Interviewer: The target is Peptidase E from Actinomycetota: MRRKTPQIVALGGGGFSMERERSLLDDYVLSLTEAARPRVCFLPTASGDADHYVVRFYRRFSPTCEASHVSLFRRDQGTSGVEDDLASHLLAQDLIYVGGGNVVSMLGAWHAYGLDDILRKAWRRGVVMCGPSAGSLCWFDEALSAFHGAPRSVRGLGLLPYSNCVHYNAEPDRRAEYHRFVRDSMLSGFAVEDGVALHFRRTRLARVVSARPDGRAYRVERCGRSVQETSLEVAFLGAASEPPGASTSEPSELALARAGGASRRQRRRSTLAGGARAAARRGAATAAPLPA

The starting minibinder is: GYQKYIDRNQEMLKTGEFDYQEQKDRFEQFRSLREEELVENFSFLLDMIKKNKDNPKKYRTYSGLFSRAMIKFLKEQ

Modelled complex:
């Protein structure tokens, strides 16, 4: 069997668990599986297996995917979703989706069940790994967690040899906090706003995508005794506003919107201009934003 | 008030024996008194339970989610 390139899509925030409407980020991640009906497994560990997140997951993914979940805190109740060999099940997936919440608690529970090693193996085999918030932080070597208020450094699974900070635009002090940690001791890394995702192939950042026209992500690096933050190029997934023939096709249009959730080529006619590195791709080549 | 229904759902979680018509009838009695998302979740779960009656693993998954959600709702009343 040919090995697929390991991939991680780290969402700063968003997806089905955080957005009321269908998420362009979820469509993007599903497109990476290259499967008509992908096998998708949800890990709600960070929320303590909160049932409303599990139900939202099934509502979003069960119509078009082979959906499952693993509830580590309810394994002895016969309603945990997956009862059999966890390793065999997780390794058979096309996509493993990790929910947000308390990243420290999640990593502890994963270690107790040996899931951390299973997830490393799944990633190496080319299962697409993704998630927002805690489900982003967990893939990195280090991460800034503020789940219970005060920010702290957390060691993740170490699949990506960087640090990570999520929800970057959600609180006024988040940027300053992340800069301080990177300056003092934390690895250089990536900061990601809500609605934005980092797409890694192996350990290399391949692309940054956004469900929001003004969404941003940053490379944050220690430079001597200071920190430099550099804006990353972001592709807006709603750029192509209207698919061809949209007025005449409903079921096909849903599938097309899901598969091509980003129109990444149009108005990016790549002309060199002084401030070109500041603006979202939208102003350069992309169509109007879609509804929220 | 609602302890009898809570006990019934707890029994269903233990045994895996989900009575579809009983649970649907209970949901319909509460339909007009609850939040929009909660109504949507119960409706979705009932649909999935019905669609998966010949798939034991999915049936138990969806019926378990329904029963736990109903227990939580009833305890909050």

Designer: All structures and binding outcomes here are computer predictions, not measurements.

Interviewer: Binder Leu45 rests on target Val55, and binder Arg60 on target Gly78. With Leu45 to Met and Arg60 to Asn, would binding suffer?

Designer: Yes, it is predicted to. Met45 still meets Val55, but Asn60 only grazes target Thr79. The shorter side chain may not reach that loop well, though either mutation could be responsible.

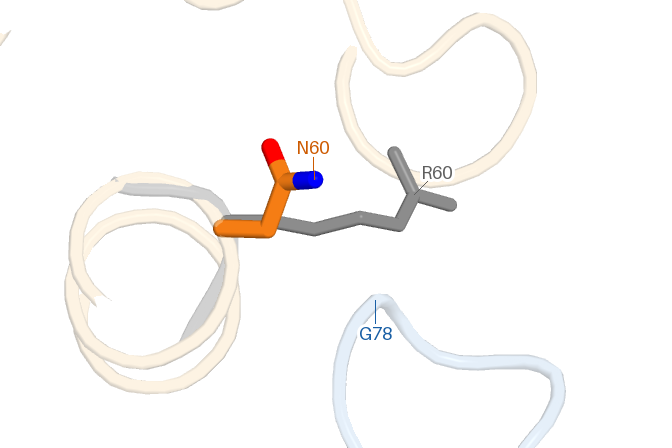
Arg60 to Asn near target Gly78, with the old side chain gray, the new orange and target residues blue. These views use one predicted model apiece and draw its polar contacts as dashes; some don't hold up in repeat predictions, and the text doesn't count them.

Interviewer: Binder Glu40 pairs with target Arg59, and binder Leu65 nestles against target Asp51, Val54, Val55 and Tyr58. Imagine Glu40 to Tyr with Leu65 to His. How would affinity compare?

Designer: Predicted affinity is lower. Tyr40 hardly meets Arg59, which pairs with binder Glu37 instead. His65 keeps the valines and adds target Thr79, but loses Asp51 and Tyr58. A polar ring probably suits this greasy patch less than leucine.

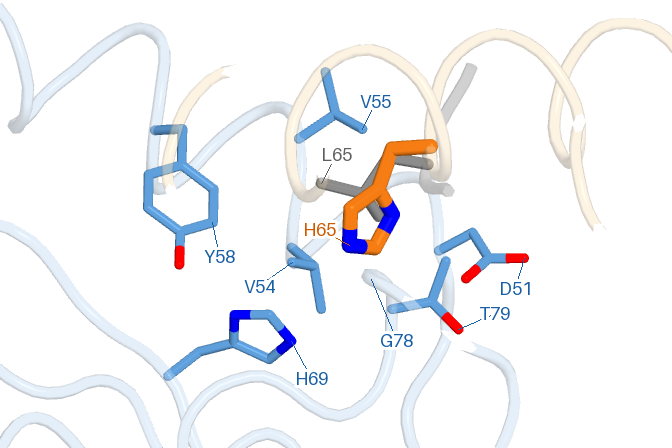
Leu65 to His among target Asp51, Val54, Val55, Tyr58 and Thr79.

Interviewer: Binder Phe44 lies against target Tyr58 and Arg59, and binder Lys57 forms a salt bridge with target Asp84. Which binds better, the starting design or Phe44 to Trp with Lys57 to Ile?

Designer: The starting design, in the model. Trp44 keeps the same partners, but Ile57 has none, and binder Arg60 leaves target Gly78. The lost charge pair or the bulkier ring could explain it.

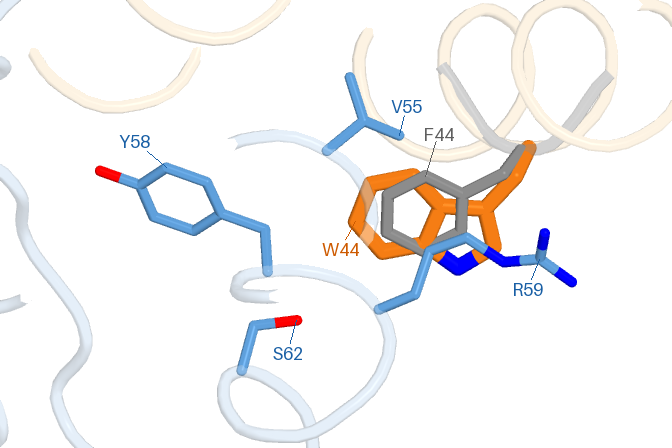
Phe44 to Trp beside target Tyr58 and Arg59.

Interviewer: Binder Arg60 contacts target Gly78, and binder Tyr62 contacts target Tyr58. Would Arg60 to Pro with Tyr62 to Lys hurt binding?

Designer: Yes, severely by prediction, and no reliable pose emerges. Proline likely disrupts the fourth helix, while lysine replaces aromatic packing with a charge.

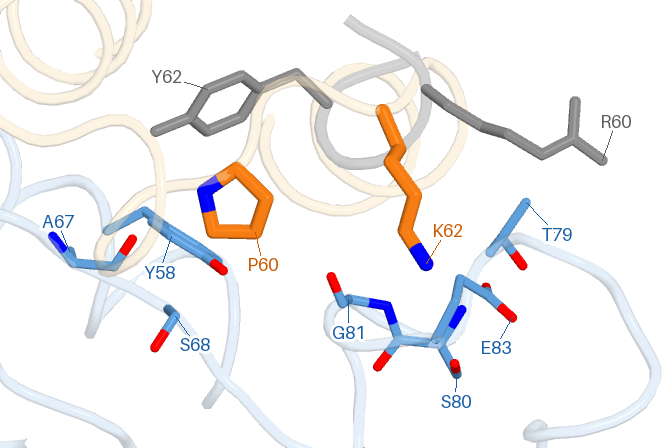
Arg60 to Pro and Tyr62 to Lys near target Tyr58, Thr79 and Gly81.

Interviewer: Binder Asn41 touches target Val55 and hydrogen-bonds to Arg59. Binder Arg68 forms a salt bridge with target Asp51 and lies against the like-charged Arg74. What affinity would Asn41 to Ile with Arg68 to Leu have?

Designer: Much lower, as computed, with no trustworthy placement. Neither new side chain can make those polar bonds, which may be why.

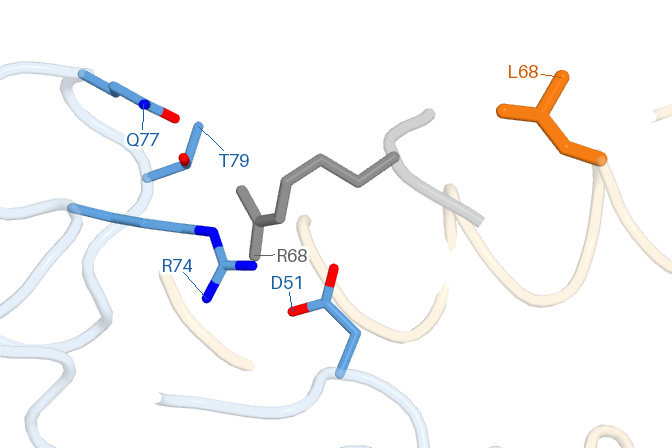
Arg68 to Leu near target Asp51 and Arg74.

Interviewer: Binder Leu13, in the first helix, just brushes target Gln77. How does Leu13 to Gly rank?

Designer: Far below the starting design in predicted binding, with its pose uncertain. So faint a contact hardly explains that. Glycine may destabilize the binder's own fold.

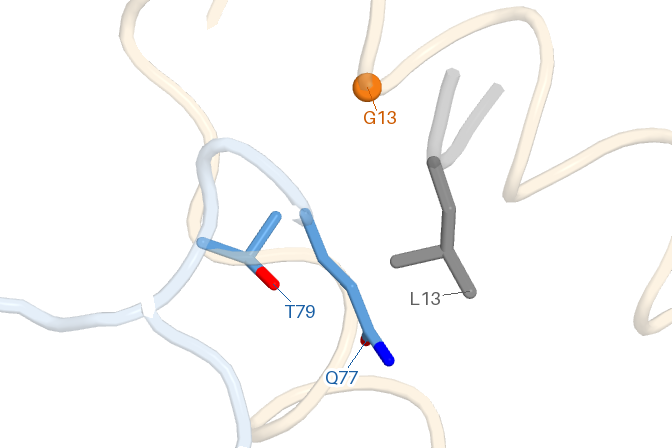
Leu13 to Gly near target Gln77 and Thr79.

Interviewer: Binder Tyr62 leans on target Tyr58, while binder Ala69 has no steady partner. Would Tyr62 to Phe with Ala69 to Leu weaken binding?

Designer: No, predicted binding improves, and this becomes the current lead. The pose shifts, Phe62 keeps Tyr58, and Leu69 reaches target Asp51 and Val55. Leucine plausibly fills space that alanine leaves empty, though the mutations aren't separated.

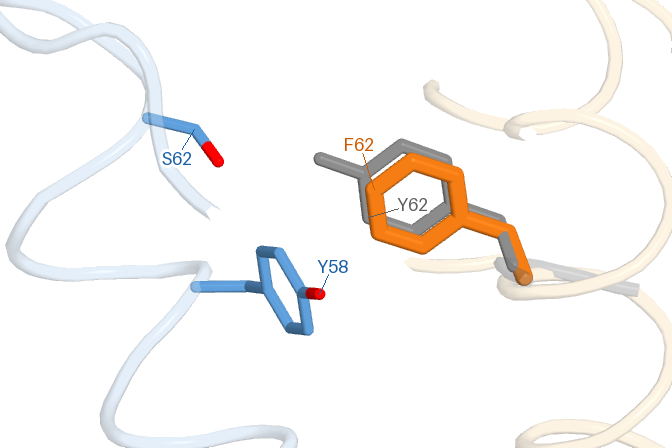
Tyr62 to Phe beside target Tyr58 and Ser62.

Interviewer: Binder Glu37 pairs with target Arg56, and binder Phe44 covers target Tyr58 and Arg59. Picture the current lead with Glu37 to Met and Phe44 to Leu. How does it compare?

Designer: Its expected affinity is far lower. Met37 merely skims Arg59. Leu44 keeps its partners, but the binder moves and its Leu65 loses Tyr58. New contacts elsewhere apparently cannot replace the salt bridge and broad aromatic face.

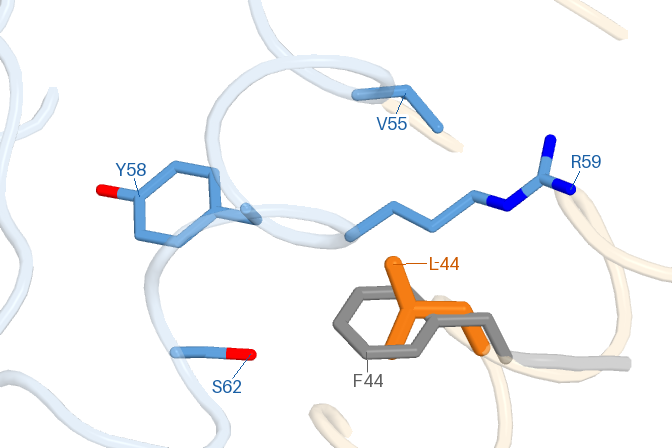
Phe44 to Leu beside target Tyr58 and Arg59.

Interviewer: Binder Asn41 meets target Val55 and Arg59, and binder Phe62 meets target Tyr58. Which is stronger, the current lead or Asn41 to His with Phe62 to Tyr?

Designer: They look equivalent in the prediction, so the lead stays. In a shifted pose, His41 preserves the Arg59 hydrogen bond and adds target Arg56, while Tyr62 retains Tyr58. Either ring seems acceptable at 62.

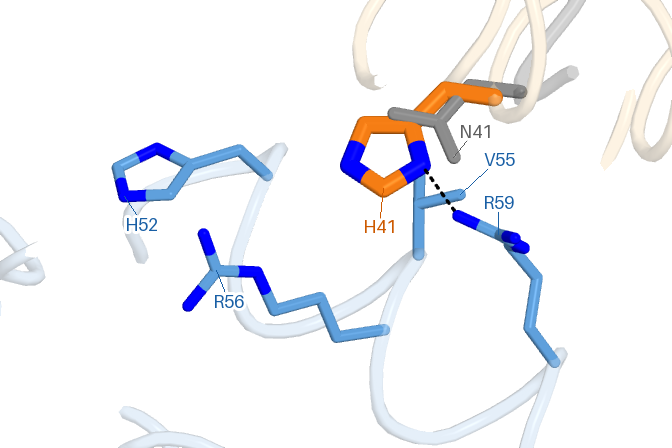
Asn41 to His among target His52, Val55, Arg56 and Arg59.

Interviewer: Binder Asn41 hydrogen-bonds to target Arg59, and binder Arg68 now bonds to target Thr79 as well as Asp51. Would binding suffer from Asn41 to Tyr with Arg68 to Leu?

Designer: Yes, the predicted loss is large. Tyr41 touches target Val55, Arg56 and Arg59 without the hydrogen bond. Leu68 touches target Arg74 and Thr79 but abandons Asp51, as does binder Leu65. Both variants with Leu68 fare badly, suggesting the arginine matters, although both also change position 41.

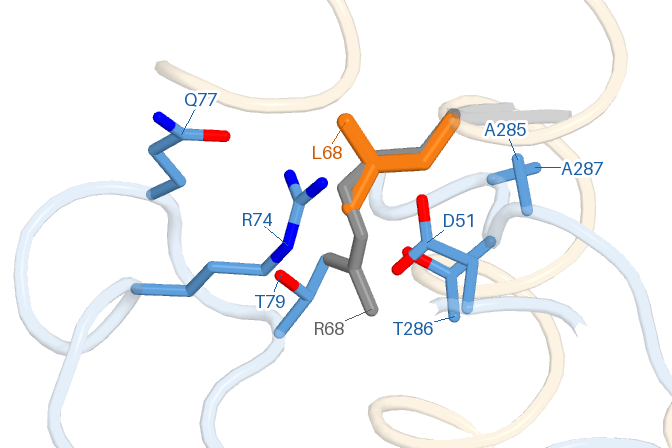
Arg68 to Leu near target Asp51, Arg74 and Thr79.

Interviewer: Binder Lys58 lightly touches target Glu66, and binder Arg68 pairs with target Asp51. Suppose we make Lys58 to Ile and Arg68 to Lys. What happens to affinity?

Designer: The computed affinity falls. Ile58 finds no partner. Lys68 still touches Asp51 and hydrogen-bonds to target Thr79, but the salt bridge disappears as the pose shifts. Arginine's reach and forked tip may matter beyond its charge.

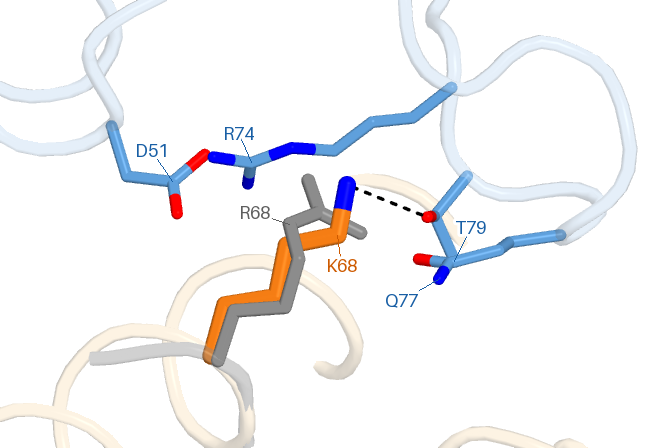
Arg68 to Lys near target Asp51, Arg74 and Thr79.

Interviewer: Binder Tyr20, in the second helix, and Glu35, in a loop, make no lasting target contact. Where does Tyr20 to Phe with Glu35 to Ser rank?

Designer: It is predicted to bind more strongly and becomes the current lead. The pose shifts, but neither new residue engages the target, so contacts don't explain the gain.

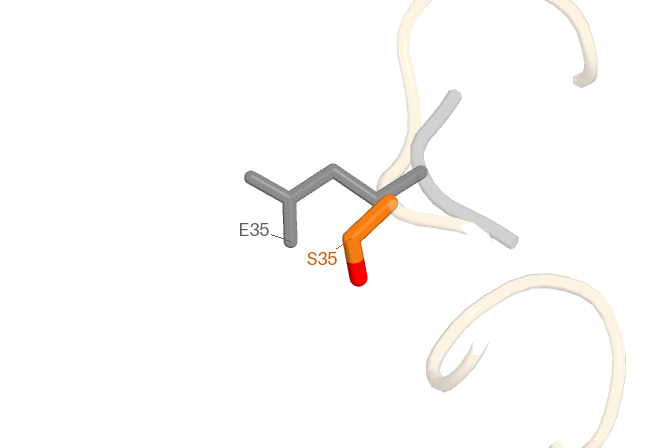
Glu35 to Ser, with no target residue close enough to draw.

Interviewer: Binder Glu37 now pairs with target Arg20 and Arg56. Binder Arg60 hydrogen-bonds to the backbone of target Gln77 and lies along Gly78 and Thr79. Would Glu37 to Met with Arg60 to Gln cost binding?

Designer: Yes, according to the model. Met37 only brushes target Arg20 and Arg59. Gln60 bonds to the Gly78 backbone but loses the packing. An acid probably suits those arginines best, and a long side chain that loop.

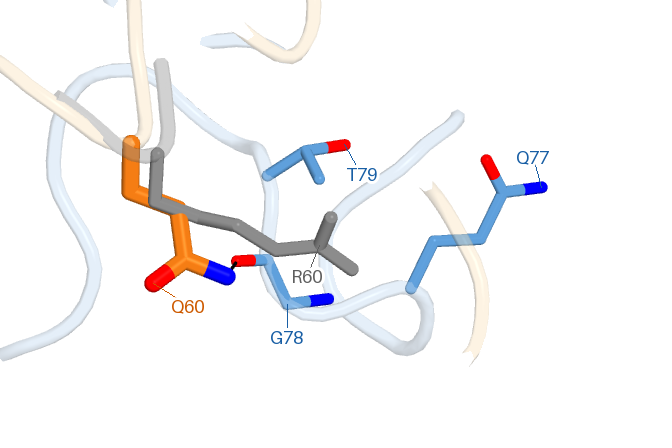
Arg60 to Gln beside target Gln77, Gly78 and Thr79.

Interviewer: Binder Glu40 lies against target Arg59 in a salt bridge. Imagine only Glu40 to Leu. How would affinity compare?

Designer: Predicted affinity is higher, making this the current lead. Leu40 rests against Arg59, and in the shifted pose binder Glu37 picks up the salt bridge. The acid at 40 seems dispensable when a neighbor supplies the charge.

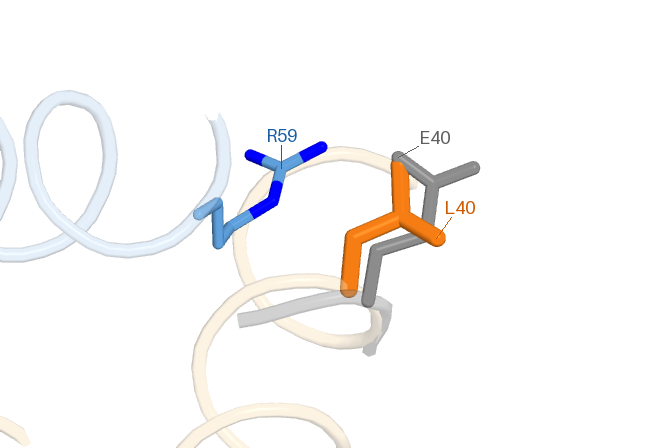
Glu40 to Leu beside target Arg59.

Interviewer: Binder Leu38 has no steady partner, while binder Asn41 meets target Val55 and Arg59. Which binds better, the current lead or Leu38 to Ser with Asn41 to Glu?

Designer: The variant appears stronger in the model and takes the lead. The binder resettles, with Glu41 keeping Val55 and hydrogen-bonding to target His52, while binder Leu40 eases off Arg59. Glutamate's extra reach may help, but an indirect effect of Ser38, which makes no steady contact, remains possible.

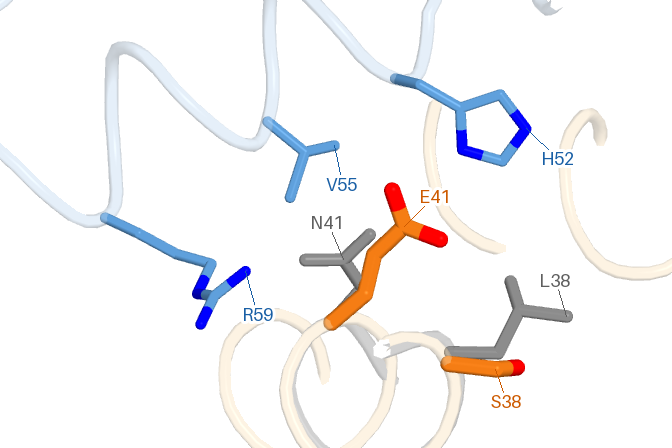
Asn41 to Glu and Leu38 to Ser near target His52, Val55 and Arg59.

Interviewer: Binder Leu40 now just grazes target Arg59, and binder Gly64 grazes target Thr79. Would Leu40 to Tyr with Gly64 to Leu harm binding?

Designer: No, predicted binding holds steady, and the lead is unchanged. Tyr40 stays marginal, while Leu64 meets target Gln77. Binder Thr61 and Leu65 gain target Tyr58, but binder Arg60 and Arg68 lose Thr79. The trades may cancel.

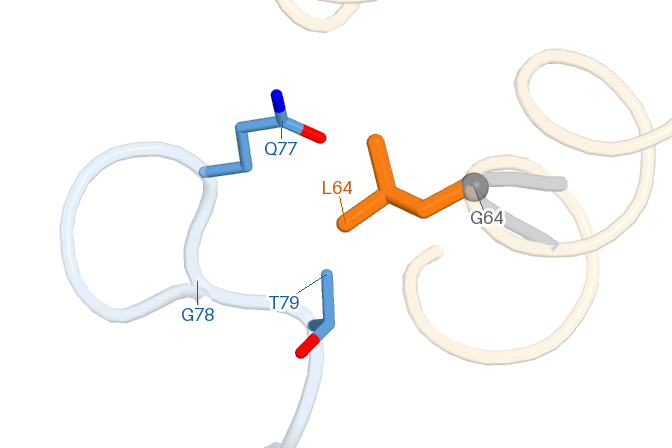
Gly64 to Leu beside target Gln77, Gly78 and Thr79.

Interviewer: Which design is best overall?

Designer: The one carrying Tyr20 to Phe, Glu35 to Ser, Leu38 to Ser, Glu40 to Leu, Asn41 to Glu, Tyr62 to Phe and Ala69 to Leu. It is predicted to bind far better than the start, with a confidently modelled interface: GYQKYIDRNQEMLKTGEFDFQEQKDRFEQFRSLRSEESVLEFSFLLDMIKKNKDNPKKYRTFSGLFSRLMIKFLKEQ

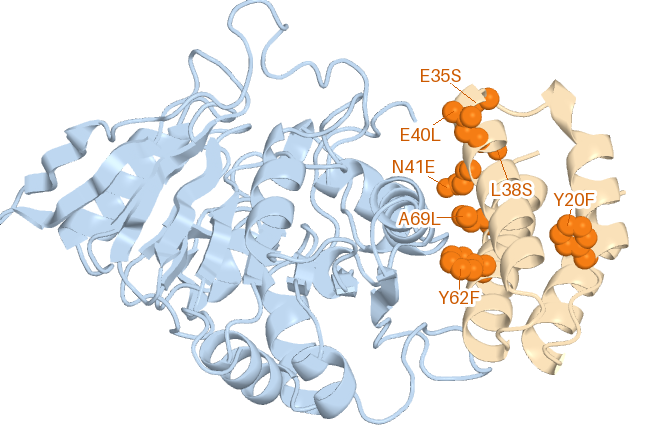
The final complex, with the target pale blue, the binder pale orange and changed side chains as orange spheres.

Interviewer: What does this target want from a binder?

Designer: The predictions favor hydrophobic side chains from the third and fourth helices over target Val54, Val55 and Tyr58: binder Phe44, Leu45, Leu65 and an aromatic at 62, with Leu69 beside target Asp51 and His52. Around these, they favor binder Glu37 for target Arg56 and Arg59, Glu41 for target His52, and Lys58 for target Glu66. They also favor long arginines, at 60 for the target's Gln77 to Thr79 loop and at 68 for target Asp51.

Mostly on evidence from paired mutations, they disfavor removing the charge at 37, replacing either arginine, resizing Phe44, putting polar residues in the hydrophobic patch, and introducing proline or glycine into helices, even where target contact is faint.